Designing a small binder for a BrnT family toxin

A tryptophan sits in a short strand of a BrnT family toxin from Azospirillum rugosum, with a phenylalanine and several acidic residues nearby. That patch is the site for an 89-residue minibinder.

The target sequence: MRYRIACSTLGINMRIARIGKLTFRQTSEEFEGFDWNEPNRDRHFAKHGIDFPIVAEVDWSKILKAPDTRKRYHPQRSVCLAFCPKLGRVLVIVYEKTDGVGTIISVRLANHVEEKLFHA

The starting binder: MKKKELLKEIRKIYRELEKLYRKIEKNPDSKERKKLEKKFKRLMRRFLRLALELKGKKYGFAFPEKINVKKLFKRIQKDLKEVEKIASQ

Computed backbone of the complex, before any changes:
């Protein structure tokens, strides 16, 4: 994995970071609500141990966000690193946002590299 | 439950949501507004569940702690038009 962090020169520290083909920018997100496919939720919980409703308890005011170029057929899909105060952990969240609603595709704990990147 | 009967119940809940929306807009910053928003979330969950049942979709949902009632109500209006269209097929 290759890491590159660049800060904005505009008097606000906006971080840019890379993990593989994903280019993360520091930003915020605002949602009117979240939804998800229930069979997908059950499958992801069995695999990762993190349930989709936790996304409503994430700190969306400071995230690292990247377009999900790994999935070429989903141009609205984003990957983010976001802190969850309830868990005391950084989550990796894959979602699509439409009309203010975040459709949750995947939620997992960040690995060591991703945690360091988020807190850098 | 038959789509026509689901639509009837969805419309009933919609009218209650509209009443709550109007009350919330008249109370911009109060304990009363927080109580009304809690009731709005509760009714919106019921609205969404019935709408999803009518659409035949297995979807779950959650709301953030802070909500924008105006934007959510516009979403409800859009969803109502969608379920009315589906129920007329």
């Amino acid at each position: 994995m290759r890491y590159r962090i660049a800060c904005s020169t505009l008097g606000i520290n906006m971080r840019i970071a890379r993990i593989g083909k994903l280019t993360f920018r520091q930003t915020s997100e605002e949602f009117e609500g979240f939804d998800w496919n229930e069979p997908n939720r059950d499958r992801h919980f069995a695999k990762h141990g993190i349930d989709f409703p936790i996304v409503a308890e994430v700190d969306w005011s400071k995230i690292l966000k990247a377009p999900d170029t790994r999935k070429r057929y989903h141009p609205q899909r984003s990957v983010c690193l976001a802190f969850c105060p309830k868990l005391g952990r950084v989550l990796v969240i894959v979602y699509e946002k439409t009309d203010g609603v975040g459709t949750i595709i995947s939620v997992r704990l960040a690995n060591h590299v991703e945690e360091k990147l988020f807190h850098a | 439950m038959k789509k026509k009967e689901l639509l009837k119940e969805i419309r009933k809940i919609y009218r209650e949501l509209e009443k709550l929306y109007r009350k919330i807009e008249k109370n911009p910053d109060s304990k009363e507004r927080k109580k009304l928003e809690k009731k709005f979330k509760r009714l919106m969950r019921r609205f969404l569940r019935l709408a999803l049942e009518l659409k035949g979709k297995k979807y779950g949902f959650a709301f953030p702690e802070k909500i924008n009632v105006k934007k959510l109500f516009k979403r409800i209006q859009k969803d109502l038009k969608e379920v009315e269209k589906i129920a007329s097929q």

All structures here are computer models, and every effect on binding is predicted from them rather than measured.

In the starting model, a binder strand runs alongside the target's Phe34, Asp35 and Trp36, joined by backbone hydrogen bonds. The binder's third helix adds contacts with target Glu32, Asp99 and Val101. Each mutant is compared with the parent sequence, meaning the best design so far.

What does A62K do in the binder strand? Ala62 makes a backbone hydrogen bond with target Phe34 and rests against Trp36. Predicted affinity decreases sharply, and the mutant has no reliable bound arrangement. A long, charged lysine probably cannot fit where a methyl group meets the tryptophan ring.

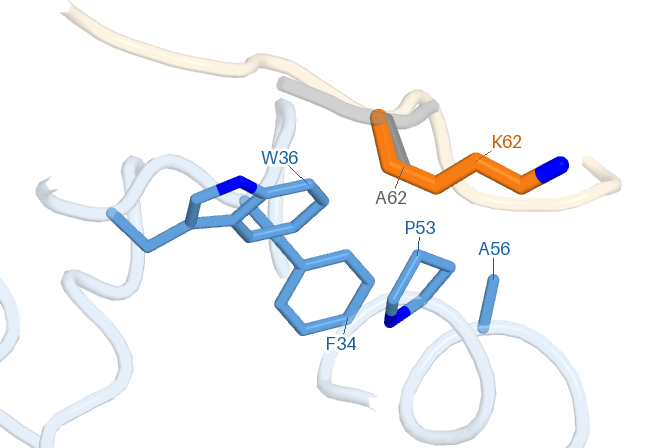
A62K near target Phe34, Trp36, Pro53 and Ala56, with the old side chain in gray, the new one in orange and target residues in blue. Dashes in these pictures mark polar contacts in a single prediction; a bond that most other predictions lack is treated as absent in the text.

How do P64L and K78E fare together? Binder Pro64, just past the strand, lies against target Glu32 and Phe34, while Lys78 in the third helix forms a salt bridge with target Asp99. The pair brings a large decrease in predicted affinity, with no dependable placement on the target. Leucine may loosen a loop that proline held rigid, and glutamate could repel Asp99. Either might be responsible.

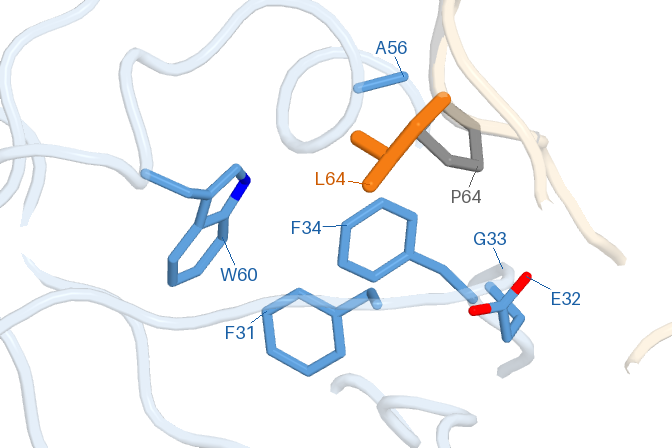
P64L beside target Phe31, Glu32, Gly33 and Phe34.

What about A62L with K71N? Binder Ala62 touches target Phe34 and Trp36, and Lys71 in the third helix leans on target Glu32 and pairs with its charge. Predicted affinity decreases steeply, leaving the binder's position uncertain. Leucine, like lysine, may be too large for position 62, although asparagine's inability to form a salt bridge could also contribute.

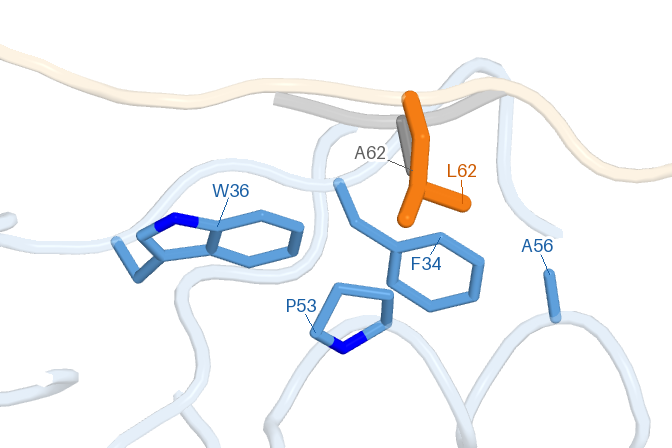
A62L with target Phe34, Trp36, Pro53 and Ala56.

What happens with G60V? Binder Gly60 hydrogen bonds through its backbone to target Trp36 and Glu38. There is a large decrease in predicted affinity, and no convincing complex emerges. Glycine has no side chain, so it likely allows a close approach between the chains that a branched valine would obstruct.

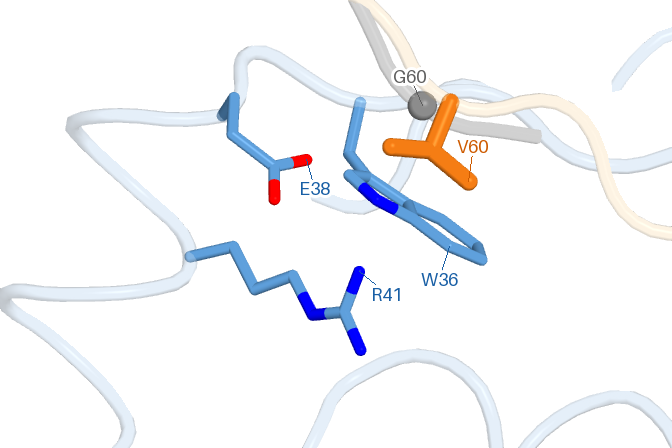
G60V near target Trp36, Glu38 and Arg41.

And F61V, one step along the strand? Binder Phe61 rests against target Asp35. Here predicted affinity increases greatly. Val61 only grazes target Phe34, Asp35 and Trp36, but binder Phe63 gains a contact with target Gly33. Valine favors strand geometry, and removing the bulky ring may let this segment settle better against the target. The F61V mutant becomes the parent sequence.

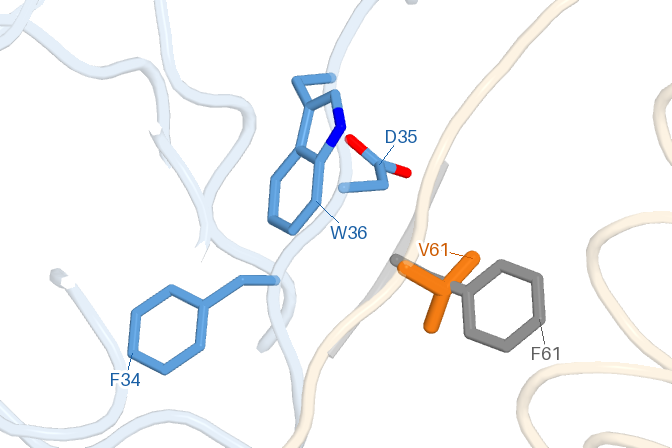
F61V alongside target Phe34, Asp35 and Trp36.

How does the new parent respond to K58Y and Y59F? Binder Lys58, in the loop before the strand, shares a backbone hydrogen bond with target Glu38, and Tyr59 lies across target Asp35, Trp36 and Asn37. Predicted affinity decreases by a wide margin, and the mutant cannot be placed with confidence. Losing a positive charge near Glu38 could matter, as could losing the tyrosine hydroxyl beside polar residues, but the two effects cannot be separated.

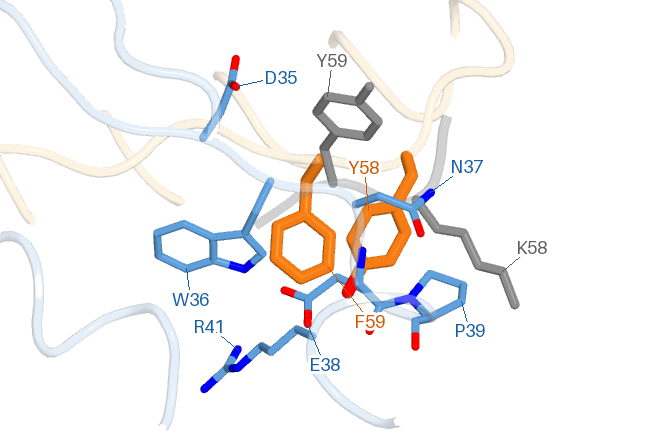
K58Y and Y59F laid onto the parent's pose, near target Asp35, Trp36, Asn37 and Glu38.

What comes of K58R with G60S? Both original binder residues make backbone hydrogen bonds to target Glu38, and Gly60 also bonds to Trp36. The result is a steep decrease in predicted affinity, without a trustworthy bound structure. Arginine preserves the charge at 58, so suspicion falls on serine, whose small side chain may already be too much at 60. This pair alone cannot establish that.

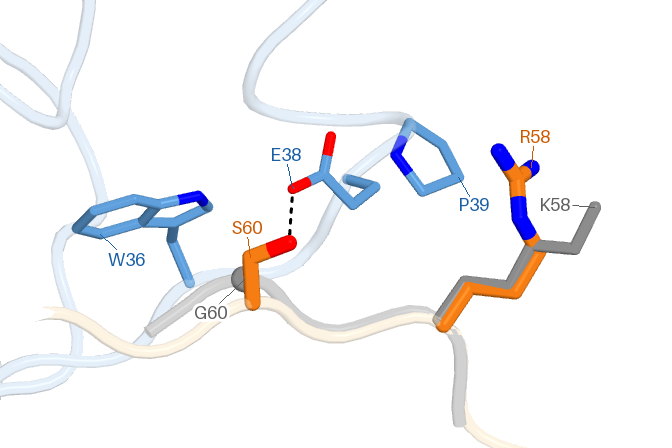
G60S and K58R beside target Trp36, Glu38 and Pro39.

What if the same positions take K58Q and G60L? The parent's Lys58 and Gly60 hold this end of the strand against target Glu38 and Trp36. Predicted affinity decreases heavily, and the binding arrangement is again unresolved. Leucine crowding the closely paired backbones would fit the G60V result, though glutamine also removes a charge.

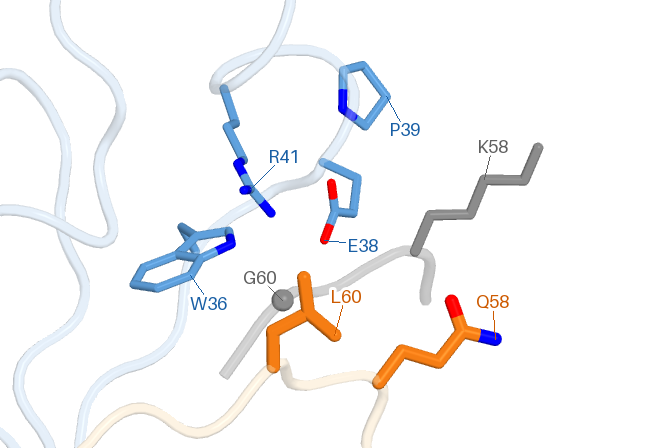
G60L and K58Q with target Trp36, Glu38, Pro39 and Arg41.

What is the effect of F63W? Binder Phe63, in the loop after the strand, sits against target Gly33. With tryptophan there, predicted affinity decreases substantially. Trp63 brushes target Glu32, Gly33, Phe34 and Ala56 without settling firmly on any of them. The larger ring system probably cannot lie as snugly over the glycine.

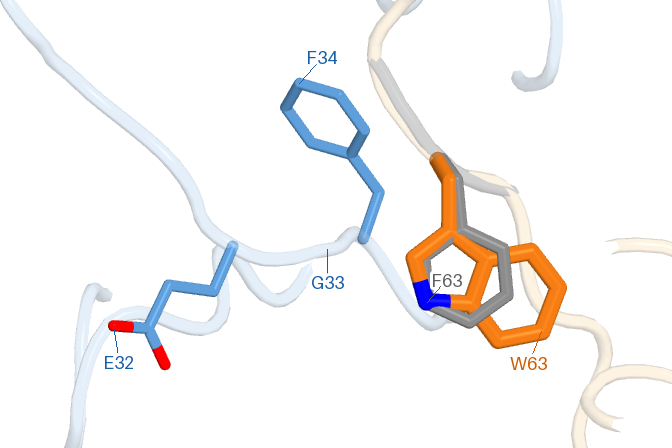
F63W next to target Glu32, Gly33 and Phe34.

How do P64V and R75K work out? Binder Pro64 contacts target Glu32 and Phe34, whereas Arg75 in the third helix only skims target Val101. A large decrease in predicted affinity follows, and the model finds no clear way to seat the binder. Since R75K keeps the charge at a marginal contact, losing proline's ring is the likelier cause. That would agree with the P64L mutant, although neither changes the proline alone.

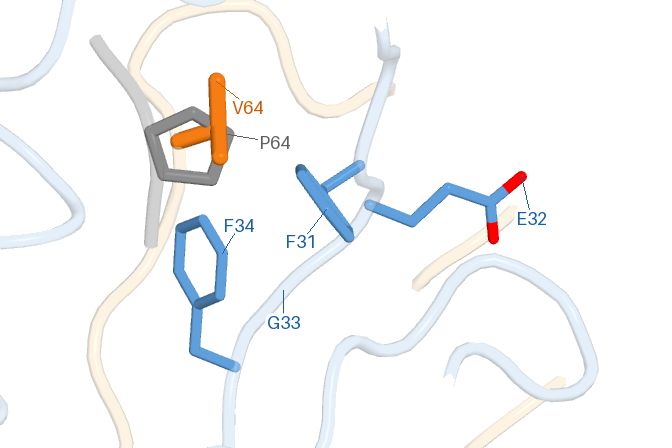
P64V near target Phe31, Glu32, Gly33 and Phe34.

What do K2S and E65P do? Binder Lys2 is at the start of the chain and Glu65 is in the loop after the strand, and neither has a lasting contact with the target. Predicted affinity increases. Ser2 still makes no steady contact, while Pro65 lightly touches target Ala56. A second proline may stiffen the loop, and removing a negative charge may suit this acidic site, but neither substitution can be credited separately. Both join F61V in the parent sequence.

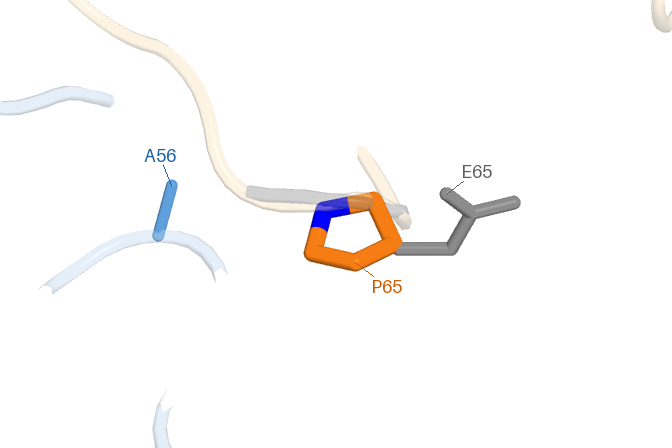
E65P with target Ala56.

What does Y59R do on its own? Binder Tyr59 spans target Asp35, Trp36 and Asn37. The substitution decreases predicted affinity. Arg59 forms a salt bridge with Asp35 and still meets Trp36, but loses the contact with Asn37. The new charge pair apparently does not make up for the broad, flat tyrosine ring.

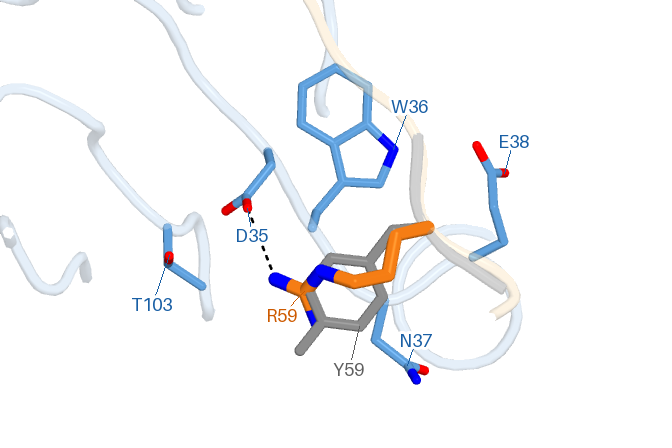
Y59R alongside target Asp35, Trp36, Asn37 and Glu38.

How does Y59R behave when combined with K70E? The parent's Tyr59 covers target Asp35 through Asn37, while its Lys70, in the third helix, has no consistent target contact. Once more, predicted affinity decreases. Arg59 makes the same contacts with Asp35 and Trp36, and Glu70 gains none. Losing tyrosine could account for the result, leaving the role of the charge reversal unclear.

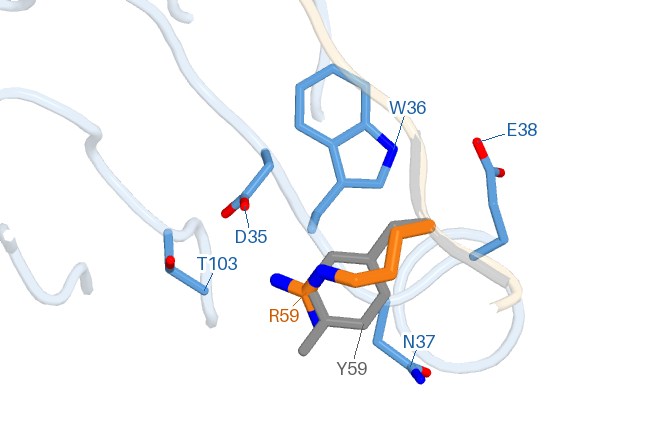
Y59R, from the mutant that also carries K70E, near target Asp35, Trp36 and Asn37.

What about K71R and L72T in the third helix? Binder Lys71 and Leu72 both press against target Glu32, with the lysine adding a salt bridge. This mutant shows a decrease in predicted affinity. Arg71 keeps both interactions, and Thr72 trades leucine's packing for a hydrogen bond to Glu32. Threonine offers less nonpolar surface and is less suited to a helix, which may explain the loss, though arginine could share the blame.

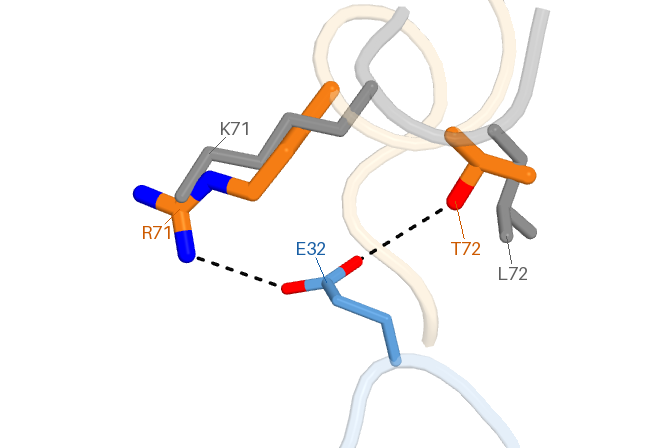
K71R and L72T around target Glu32.

Does R22K make a difference? Binder Arg22 sits in the first helix, with no steady hold on the target. Predicted affinity is essentially unchanged. Lys22 makes no regular contact either, as expected for a swap of like charges away from the interface. The parent sequence keeps its arginine.

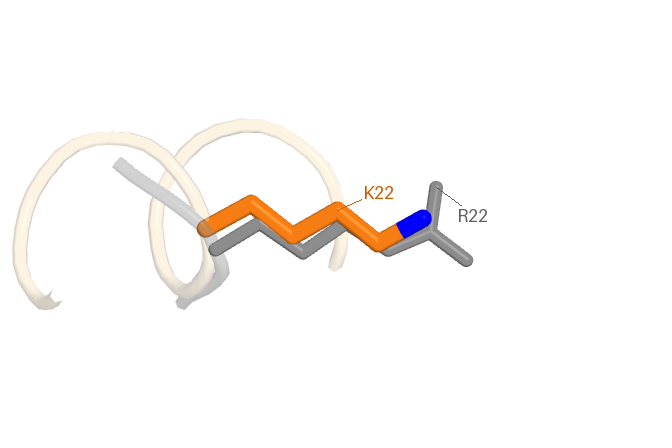
R22K, with no target residue close enough to be drawn.

What happens with Y59M? Binder Tyr59 lies against target Asp35, Trp36 and Asn37. With methionine in its place, predicted affinity decreases. Met59 reaches the same residues, so the contacts alone do not explain the loss. Taken with Y59R, it suggests that a rigid aromatic side chain fits here better than a flexible one.

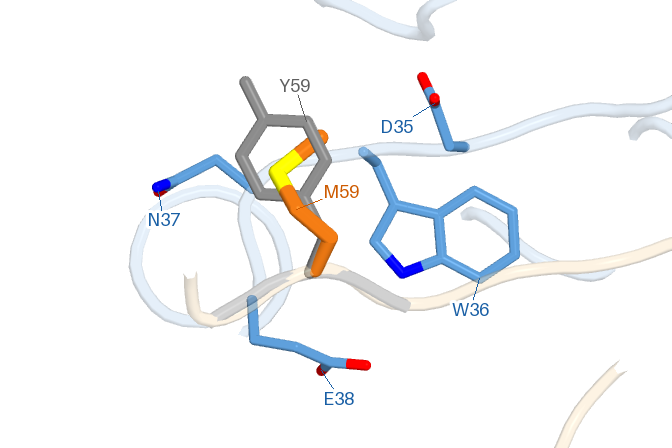
Y59M beside target Asp35, Trp36, Asn37 and Glu38.

The best design overall carries F61V, K2S and E65P. Its predicted affinity is far higher than that of the starting binder, and its interface is modeled with confidence.

Its sequence: MSKKELLKEIRKIYRELEKLYRKIEKNPDSKERKKLEKKFKRLMRRFLRLALELKGKKYGVAFPPKINVKKLFKRIQKDLKEVEKIASQ

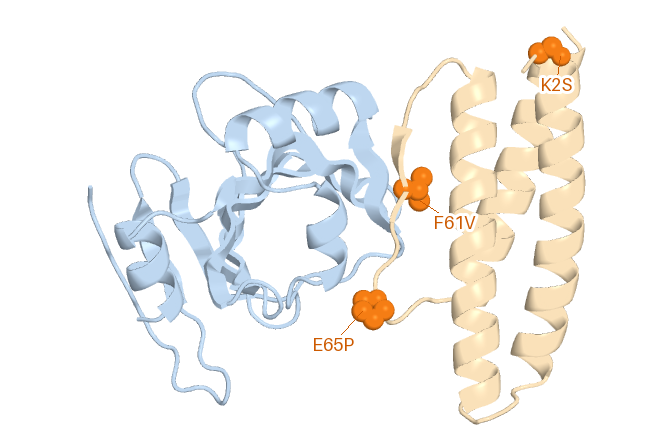
The whole final complex, with the target in pale blue, the binder in pale orange and side chains that differ from the start as orange spheres.

For this target, the predictions favor a binder strand that pairs closely with the target backbone, with binder positions 58, 60 and 62 bonding to target Glu38, Trp36 and Phe34. They favor glycine at 60 and a small alanine at 62, against the tryptophan. Position 59 does best with tyrosine across Asp35 to Asn37, and 61 with a compact valine in place of phenylalanine.

Beyond the strand, the preferred binder has Phe63 on target Gly33, Pro64 on Glu32 and Phe34, and Lys71 and Leu72 supplying positive charge and nonpolar packing at Glu32. The evidence for keeping Lys58, Pro64, Lys71 and Leu72, and for adding Ser2 and Pro65, comes only from paired substitutions. The models argue against added bulk at 60, 62 or 63, and against giving up well-fitted packing just to gain a salt bridge or hydrogen bond.